Engineer: A serine in an Asp-Ser-Val motif, typically the cofactor attachment point in carrier proteins, marks this site on a carrier domain-containing protein from Gammaproteobacteria.

The target sequence is: MSNQRQKIFHYIVHTILLERLELADDGYTATDFSEQTLLLSEGGLGLDSVDALDLLVGLERAYGLEPIEIEGDFIEQHFASIAAVIDMVQARLPVAV

The starting design, an 80-residue minibinder, is: MRLRFEEERERKREIRFAILIKKVYLFLEALQERFEREVKKLKEKNGGRITKEELKEIIKKFRRRRRYPFGDILEQFERQ

Folding the sequences together gives this model.
Amino acid sequence: MSNQRQKIFHYIVHTILLERLELADDGYTATDFSEQTLLLSEGGLGLDSVDALDLLVGLERAYGLEPIEIEGDFIEQHFASIAAVIDMVQARLPVAV
Amino acid sequence: MRLRFEEERERKREIRFAILIKKVYLFLEALQERFEREVKKLKEKNGGRITKEELKEIIKKFRRRRRYPFGDILEQFERQ
């Protein structure tokens, strides 16, 4: 896992999942998550579209992303797992200089 | 040529605004769907009824989540 990837993973887990979405109140800790963690699936975290949209907007703000257009199955495609979310963020990070 | 740059910048703002508005609509729609699911689950559990206390608990969840990111969305739009 690259340093950048590792930082994005940490932000998703700690700032958004545990704190903002309050999964810590459901008994989750940081060790419960990996890049393979499924977000929307009932076999994973079972998050819904409210949670996914909240996560998306949080990442746009945190990383200064251009507002992302949501079309078709965008949420189902890019928010299936933490790895997919990280990939989406990395693809949209501003190019340095 | 300078007018072209200003027209392009203005068009980009319009596109960003449209994206912002769509996100607000999608978020409100998602909130309504979540509420309907919670009510439906309780009615199925209770034989087609929902108790006053159960309804109050659902409403509390929605009131606590008043911090939904609408302000954040507007901030991102205005300040790149």

Analyst: The binder meets the site with two helices. Every structure and every effect on binding here is computed, and none has been measured.

Engineer: Call the best design so far the template. What happens with the binder swaps Ala30→Arg, Asp72→Asn and Gln76→Met?

Analyst: Predicted binding is far weaker, and the candidate has no reliable placement. In the template, Ala30 on the first helix rests against target Ser49 and Val50. On the second, Asp72 forms salt bridges with target Arg20 and Arg61, and Gln76 touches target Glu60. Neutralizing Asp72 or crowding the serine could each be responsible.

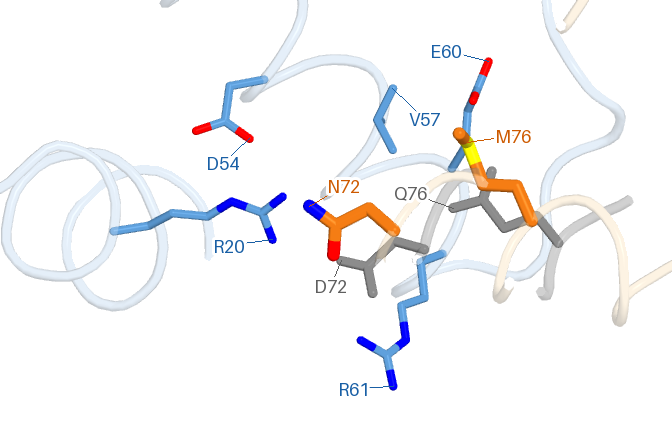
Asp72→Asn and Gln76→Met overlaid on the template's pose near target Arg20, Glu60 and Arg61, with old side chains gray, new ones orange and target residues blue. Only one of the repeated predictions is pictured each time, with dashes for its possible hydrogen bonds; some don't hold up in repeat predictions, and the text doesn't count them.

Engineer: What about Ile19→Val, Lys23→Ala and Ala30→Asn, all on the first helix?

Analyst: That candidate ranks far worse and cannot be placed with confidence. Ile19 ordinarily lies against target Pro67 and Glu69. Lys23 pairs with target Glu60, hydrogen-bonds to the Ile68 backbone and leans on Ile70. Alanine can supply neither polar contact, a plausible cost, though the other swaps may contribute.

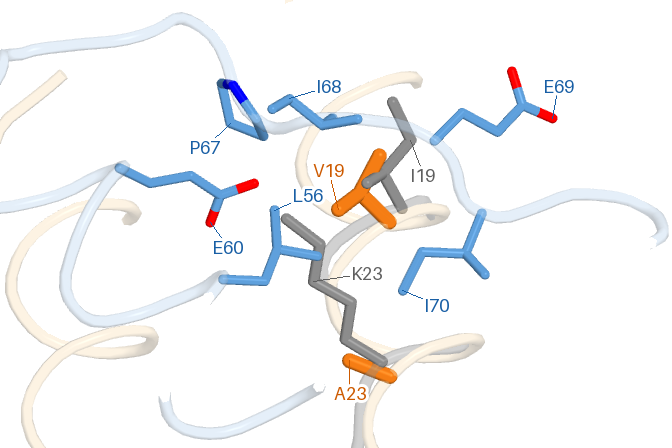
Lys23→Ala and Ile19→Val overlaid on the template's pose near target Glu60, Pro67 and Ile68.

Engineer: And Tyr68→Met, Ile73→Leu and Glu75→Gln on the second helix?

Analyst: Together they are predicted to be neutral, so the template stays. Position 68 gives up only a glancing touch of target Val50, and leucine covers target Val57 as isoleucine does. Glutamine turns the salt bridge with target Arg61 into a hydrogen bond, suggesting that charge is dispensable at 75.

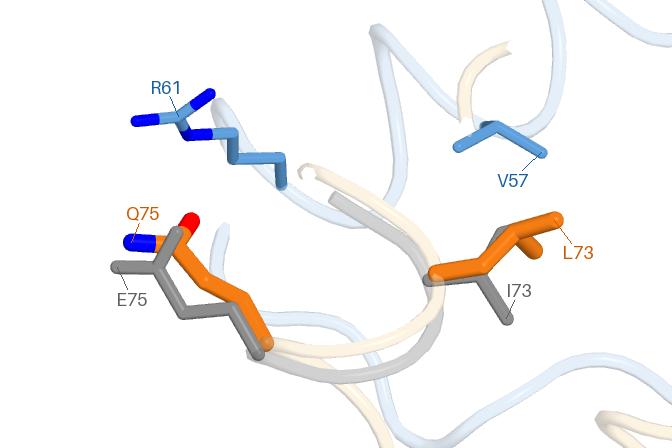
Glu75→Gln and Ile73→Leu beside target Val57 and Arg61.

Engineer: How do Ile19→Gln, Ala30→Tyr and Leu31→Gly fare?

Analyst: They come out far behind in the prediction, with no dependable pose. Glycine removes the side chain that meets target Val50 and tends to loosen helices. Tyrosine adds bulk by target Ser49, and glutamine brings polarity beside target Pro67. Any of these could matter.

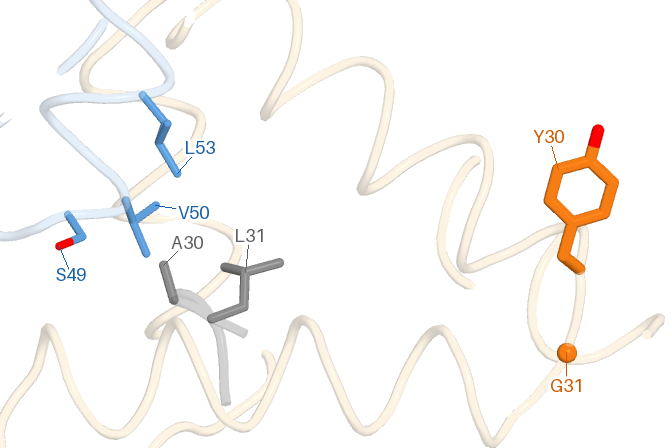
Ala30→Tyr and Leu31→Gly overlaid on the template's pose near target Ser49, Val50 and Leu53.

Engineer: What do Arg16→Asn, Arg34→Ser and Gln76→Leu do?

Analyst: This candidate ranks better and becomes the template. Asn16 hydrogen-bonds to target Glu66 in place of a salt bridge. Ser34 gives up the bridges to target Asp48 and Asp51, while binder Arg65 picks up Asp48. Leu76 lies along target Arg61 as well as Glu60. Leucine may suit the carbon stems of those charged residues, but its contribution is not isolated.

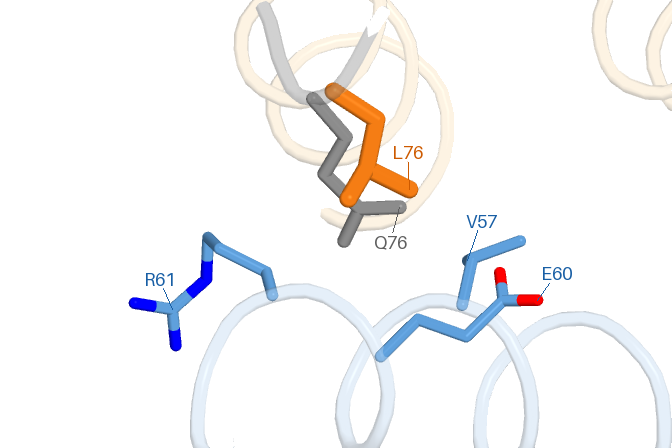
Gln76→Leu beside target Val57, Glu60 and Arg61.

Engineer: From there, what about Asn16→Val, Leu26→Ile and Arg79→Lys?

Analyst: The set scores far below the template. Val16 still touches target Pro67 but cannot hydrogen-bond to Glu66, and Ile26 keeps contact with target Ile70. Arg79 rests on target Arg61 and bonds to its backbone, whereas lysine only grazes it. The lost hydrogen bonds may explain the drop.

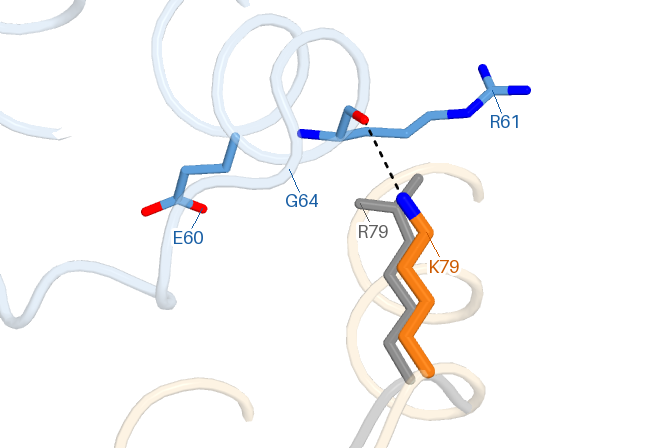
Arg79→Lys beside target Glu60, Arg61 and Gly64.

Engineer: And Ala30→Val, Arg79→Tyr and Gln80→Val?

Analyst: Predicted binding is much weaker, with no trustworthy pose. Gln80, at the binder's tail, only brushes target Pro67. Likelier causes are the removal of Arg79 with its backbone bond, or placing valine, a poor helix former, at 30.

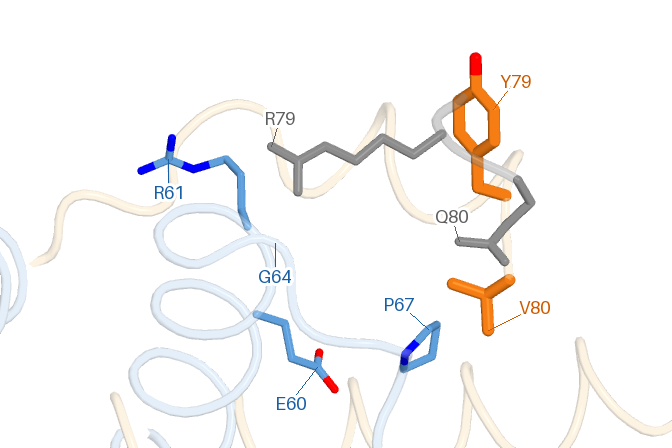
Arg79→Tyr and Gln80→Val overlaid on the template's pose near target Arg61 and Pro67.

Engineer: Where do Lys23→Asp, Ala30→Leu and Tyr68→Leu land?

Analyst: Far behind in the prediction, and the binder's placement is uncertain. Aspartate puts a negative charge where lysine pairs with target Glu60, so repulsion is plausible. That cannot be separated here from the leucines at 30, by target Ser49, and 68, where tyrosine lies against target Arg20.

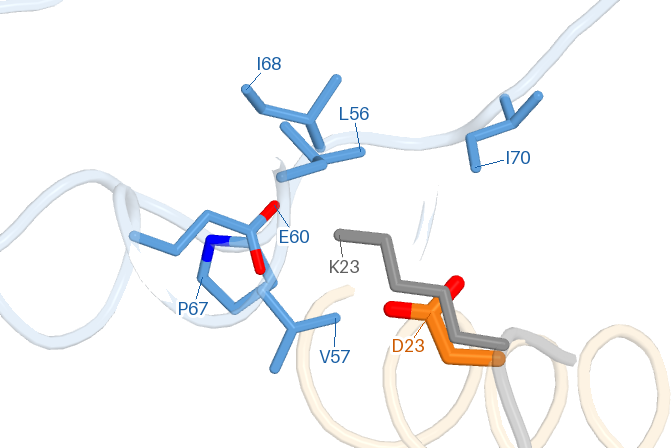
Lys23→Asp near target Glu60, Ile68 and Ile70.

Engineer: What about Ala30→Leu, Lys61→Arg and Pro69→Phe?

Analyst: Predicted binding is far stronger, making this the template. Leu30 keeps target Ser49 and Val50 and reaches Leu53. Where Pro69 touches target Asp54, Phe69 also covers Leu53 and Val57. Binder position 61 makes no lasting contact either way. Fuller coverage of this hydrophobic patch probably helps, as may removing a proline from a helix. Evidently Leu30 is tolerable, which points to its companions in the previous candidate.

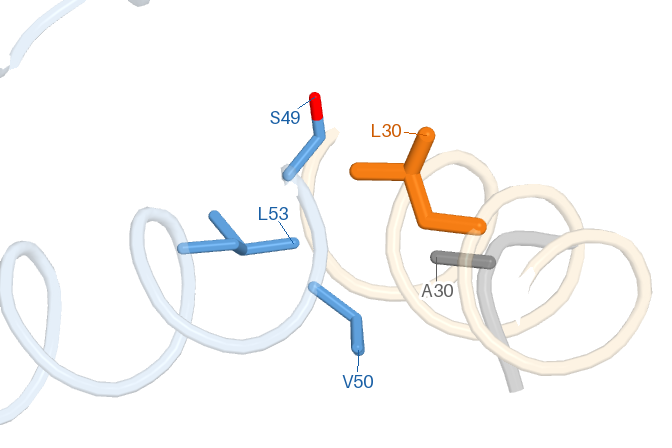
Ala30→Leu beside target Ser49, Val50 and Leu53.

Engineer: How do Lys22→Asp, Arg61→Lys and Leu76→Tyr compare?

Analyst: They rank far worse. Asp22 loses lysine's salt bridge to target Glu69 and brings a like charge into that area. Tyr76 keeps target Glu60 but trades Arg61 for Pro67 and a bond to the Leu65 backbone, while binder Arg79 loses its bond to the target's Glu60 backbone. Binder position 61 stays out of contact, so the other swaps are likelier causes.

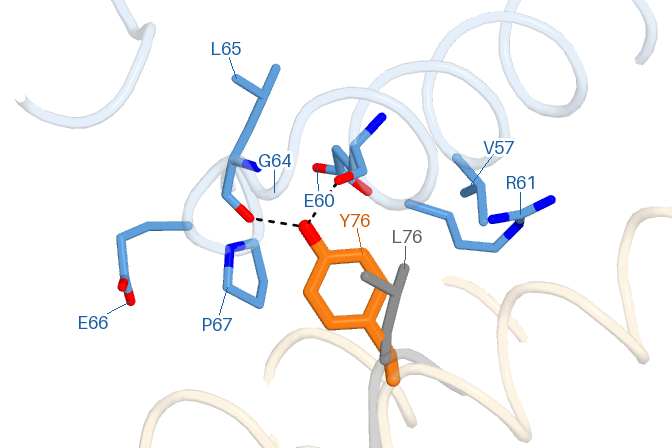
Leu76→Tyr beside target Glu60, Arg61, Leu65 and Pro67.

Engineer: And Tyr25→Pro, Arg66→Leu and Arg67→Gly?

Analyst: The candidate scores about level, and the template is kept. Position 25 has no stable target contact before or after. Arg66's bridges to target Asp51 and Asp54 disappear, as does Arg67's to target Glu22. Binder Arg65 takes over Asp54, perhaps compensating, but the contacts don't explain why proline and glycine are tolerated within helices.

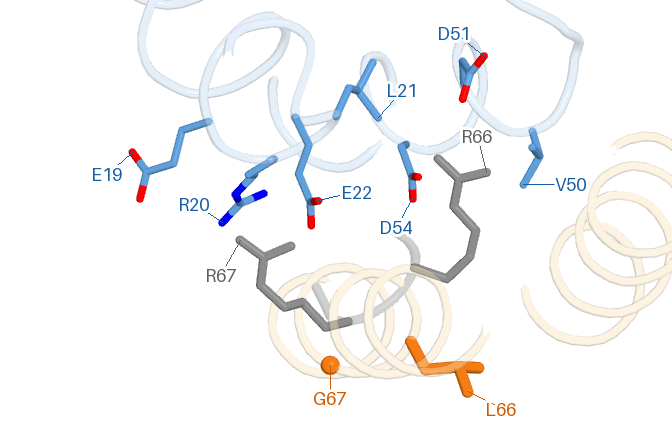
Arg66→Leu and Arg67→Gly near target Glu22, Asp51 and Asp54.

Engineer: What comes of Asn16→Leu, Ile19→Leu and Lys23→Ile?

Analyst: They are predicted to be deleterious. Leu16 touches target Glu66 without the hydrogen bond, and Leu19 adds target Ile68 to Pro67 and Glu69. Ile23 merely skims the surface, lacking lysine's bonds to target Glu60 and the Ile68 backbone. This edge of the site seems to favor polar partners.

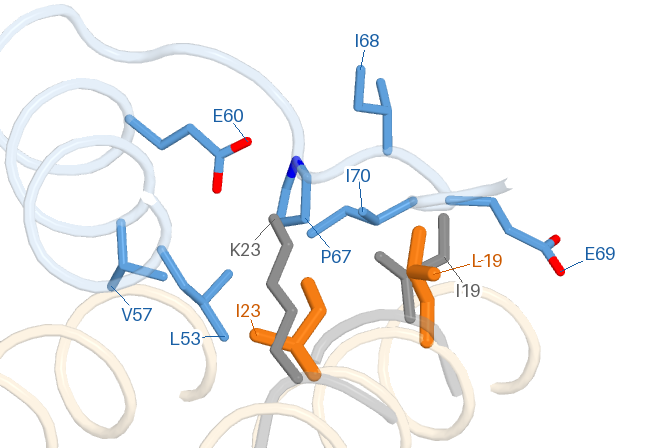
Lys23→Ile and Ile19→Leu beside target Glu60, Pro67 and Ile68.

Engineer: What about Lys12→Gln, Lys23→Arg and Arg37→Ala?

Analyst: Predicted binding is about unchanged, so none carries forward. Arg23 preserves the bonds to target Glu60 and Ile68 and also touches Leu56. The salt bridges from Lys12 to target Glu66 and from Arg37 to target Asp48 vanish, suggesting these outlying pairs matter little.

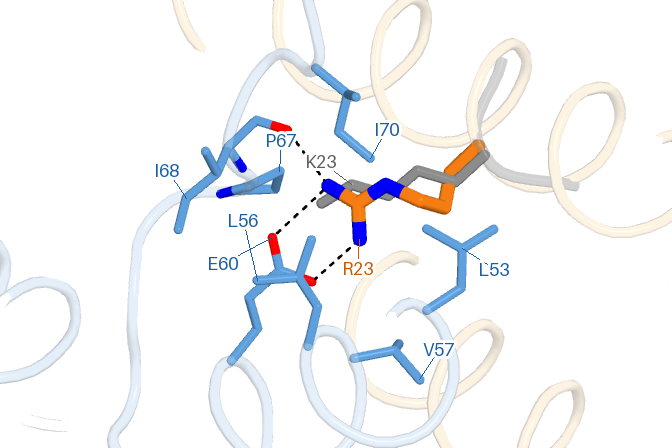
Lys23→Arg beside target Leu56, Glu60 and Ile68.

Engineer: And Leu26→Tyr, Phe27→Leu and Arg37→Met?

Analyst: That combination scores far below the template. Tyr26 still meets target Leu53 and Ile70, but brings a hydroxyl toward nonpolar residues. Leu27 retains target Leu53 and loses Val50. Met37 drops the bridge to target Asp48, as alanine does in the neutral candidate, so suspicion falls on 26 and 27.

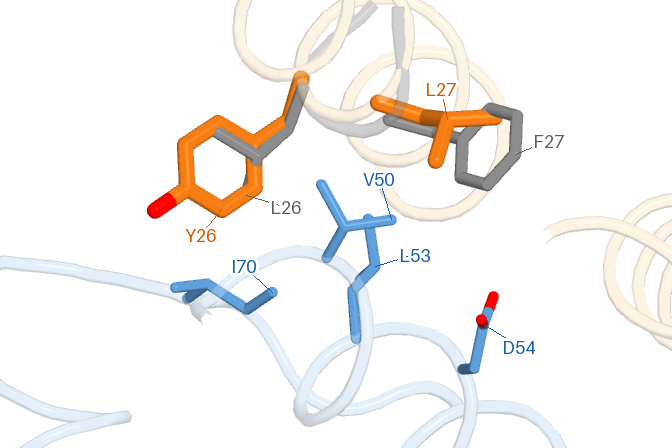
Leu26→Tyr and Phe27→Leu beside target Val50, Leu53 and Ile70.

Engineer: How do Ile59→Thr, Arg65→Lys and Tyr68→Leu fare?

Analyst: They come out ahead in the prediction and form the new template. Position 59 stays off the target. Lys65 keeps the bridge to target Asp51 but loses a bond to the Leu21 backbone. Leu68 still lies on target Arg20 and adds a backbone hydrogen bond to it. Nearby, binder Arg64 gains a bond to the target's Glu19 backbone, while binder Arg66 loses its salt bridges. The second helix may seat better, though no single swap can be credited.

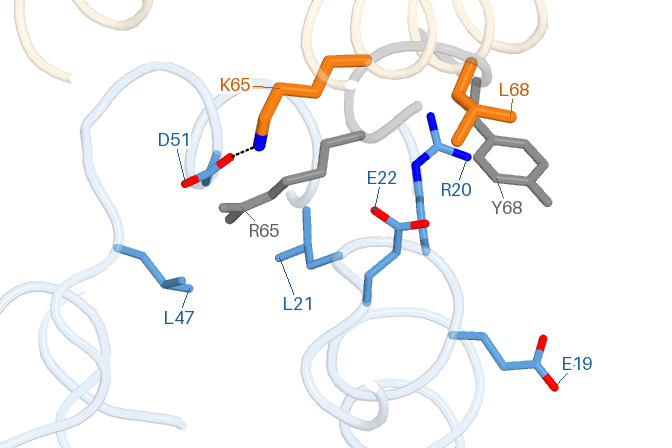
Arg65→Lys and Tyr68→Leu beside target Glu19, Arg20 and Asp51.

Engineer: What do Lys23→Glu, Lys65→Phe and Glu75→Lys do?

Analyst: Predicted binding is far weaker, and no convincing pose emerges. Glu23 would face target Glu60, Lys75 would sit by target Arg61, and Phe65 cannot pair with target Asp51. Mismatched charge is a reasonable inference.

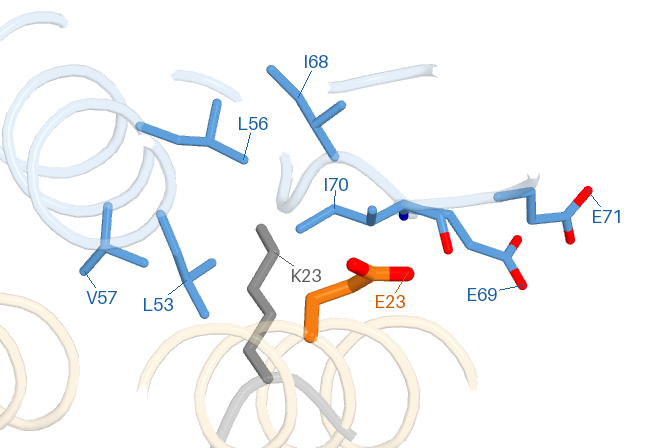
Lys23→Glu overlaid on the template's pose near target Leu53, Ile68 and Ile70.

Engineer: And Asn16→Leu, Lys23→Arg and Leu26→Phe?

Analyst: This candidate ranks worse. Arg23 retains lysine's polar contacts, and Phe26 extends from target Leu53 to Ile70 and Ile75. Leu16 forfeits the hydrogen bond to target Glu66. That loss may outweigh the added packing, or the ring may fit poorly.

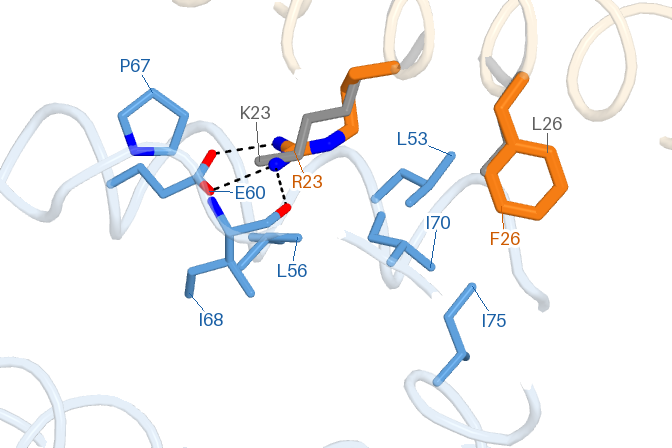
Lys23→Arg and Leu26→Phe beside target Leu53, Glu60, Ile70 and Ile75.

Engineer: What about Phe27→Leu, Ser34→Arg and Arg79→Asp?

Analyst: They come out behind in the prediction. Arg34 replaces a hydrogen bond to target Asp48 with bridges to Asp48 and Asp51. However, Leu27 again loses target Val50, and Asp79 lacks arginine's bonds to the target backbone at Glu60 and Arg61. The added bridges apparently do not make up for that.

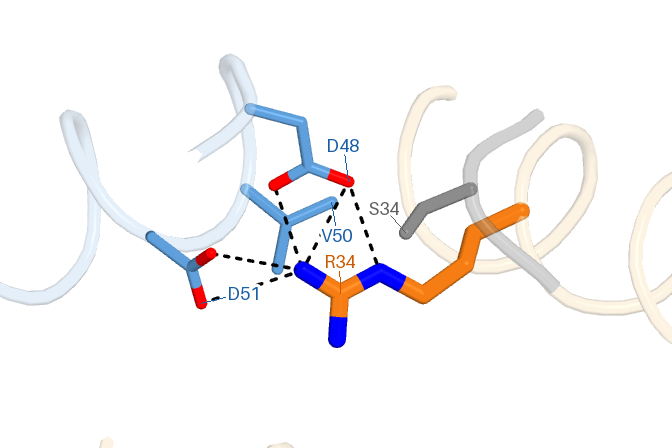
Ser34→Arg beside target Asp48, Val50 and Asp51.

Engineer: Which design is best overall?

Analyst: The template carrying Arg16→Asn, Ala30→Leu, Arg34→Ser, Ile59→Thr, Lys61→Arg, Arg65→Lys, Tyr68→Leu, Pro69→Phe and Gln76→Leu. It ranks far better than the start, and its interface is confidently predicted.

Its sequence is: MRLRFEEERERKREINFAILIKKVYLFLELLQESFEREVKKLKEKNGGRITKEELKEITKRFRRKRRLFFGDILELFERQ

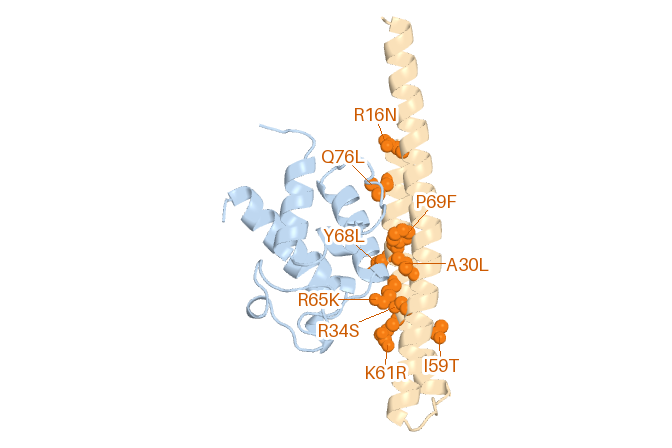
The final complex, with the target pale blue, the binder pale orange and side chains that differ from the start as orange spheres.

Engineer: So what does this target want from a binder?

Analyst: The predictions favor a hydrophobic center with a polar rim, although grouped swaps make each position's role an inference. Binder Leu26, Phe27, Leu30, Leu31, Phe69 and Ile73 cover target Val50, Leu53 and Val57. Leucines at 68 and 76 lie along target Arg20, Glu60 and Arg61.

At the rim, they favor lysine or arginine at 23 for target Glu60 and the Ile68 backbone, lysine at 22 for target Glu69, and a hydrogen-bond donor at 16 for target Glu66. On the second helix, they favor a positive charge at 65 for target Asp51, aspartate at 72 between target Arg20 and Arg61, and arginine at 79 to reach the target backbone.

They disfavor designs with acids at 22 or 23, nonpolar residues at 16 or 23, aromatic rings at 26, leucine in place of Phe27, or a replacement for Arg79. Salt bridges from binder positions 12, 34, 37, 66 and 67 appear expendable.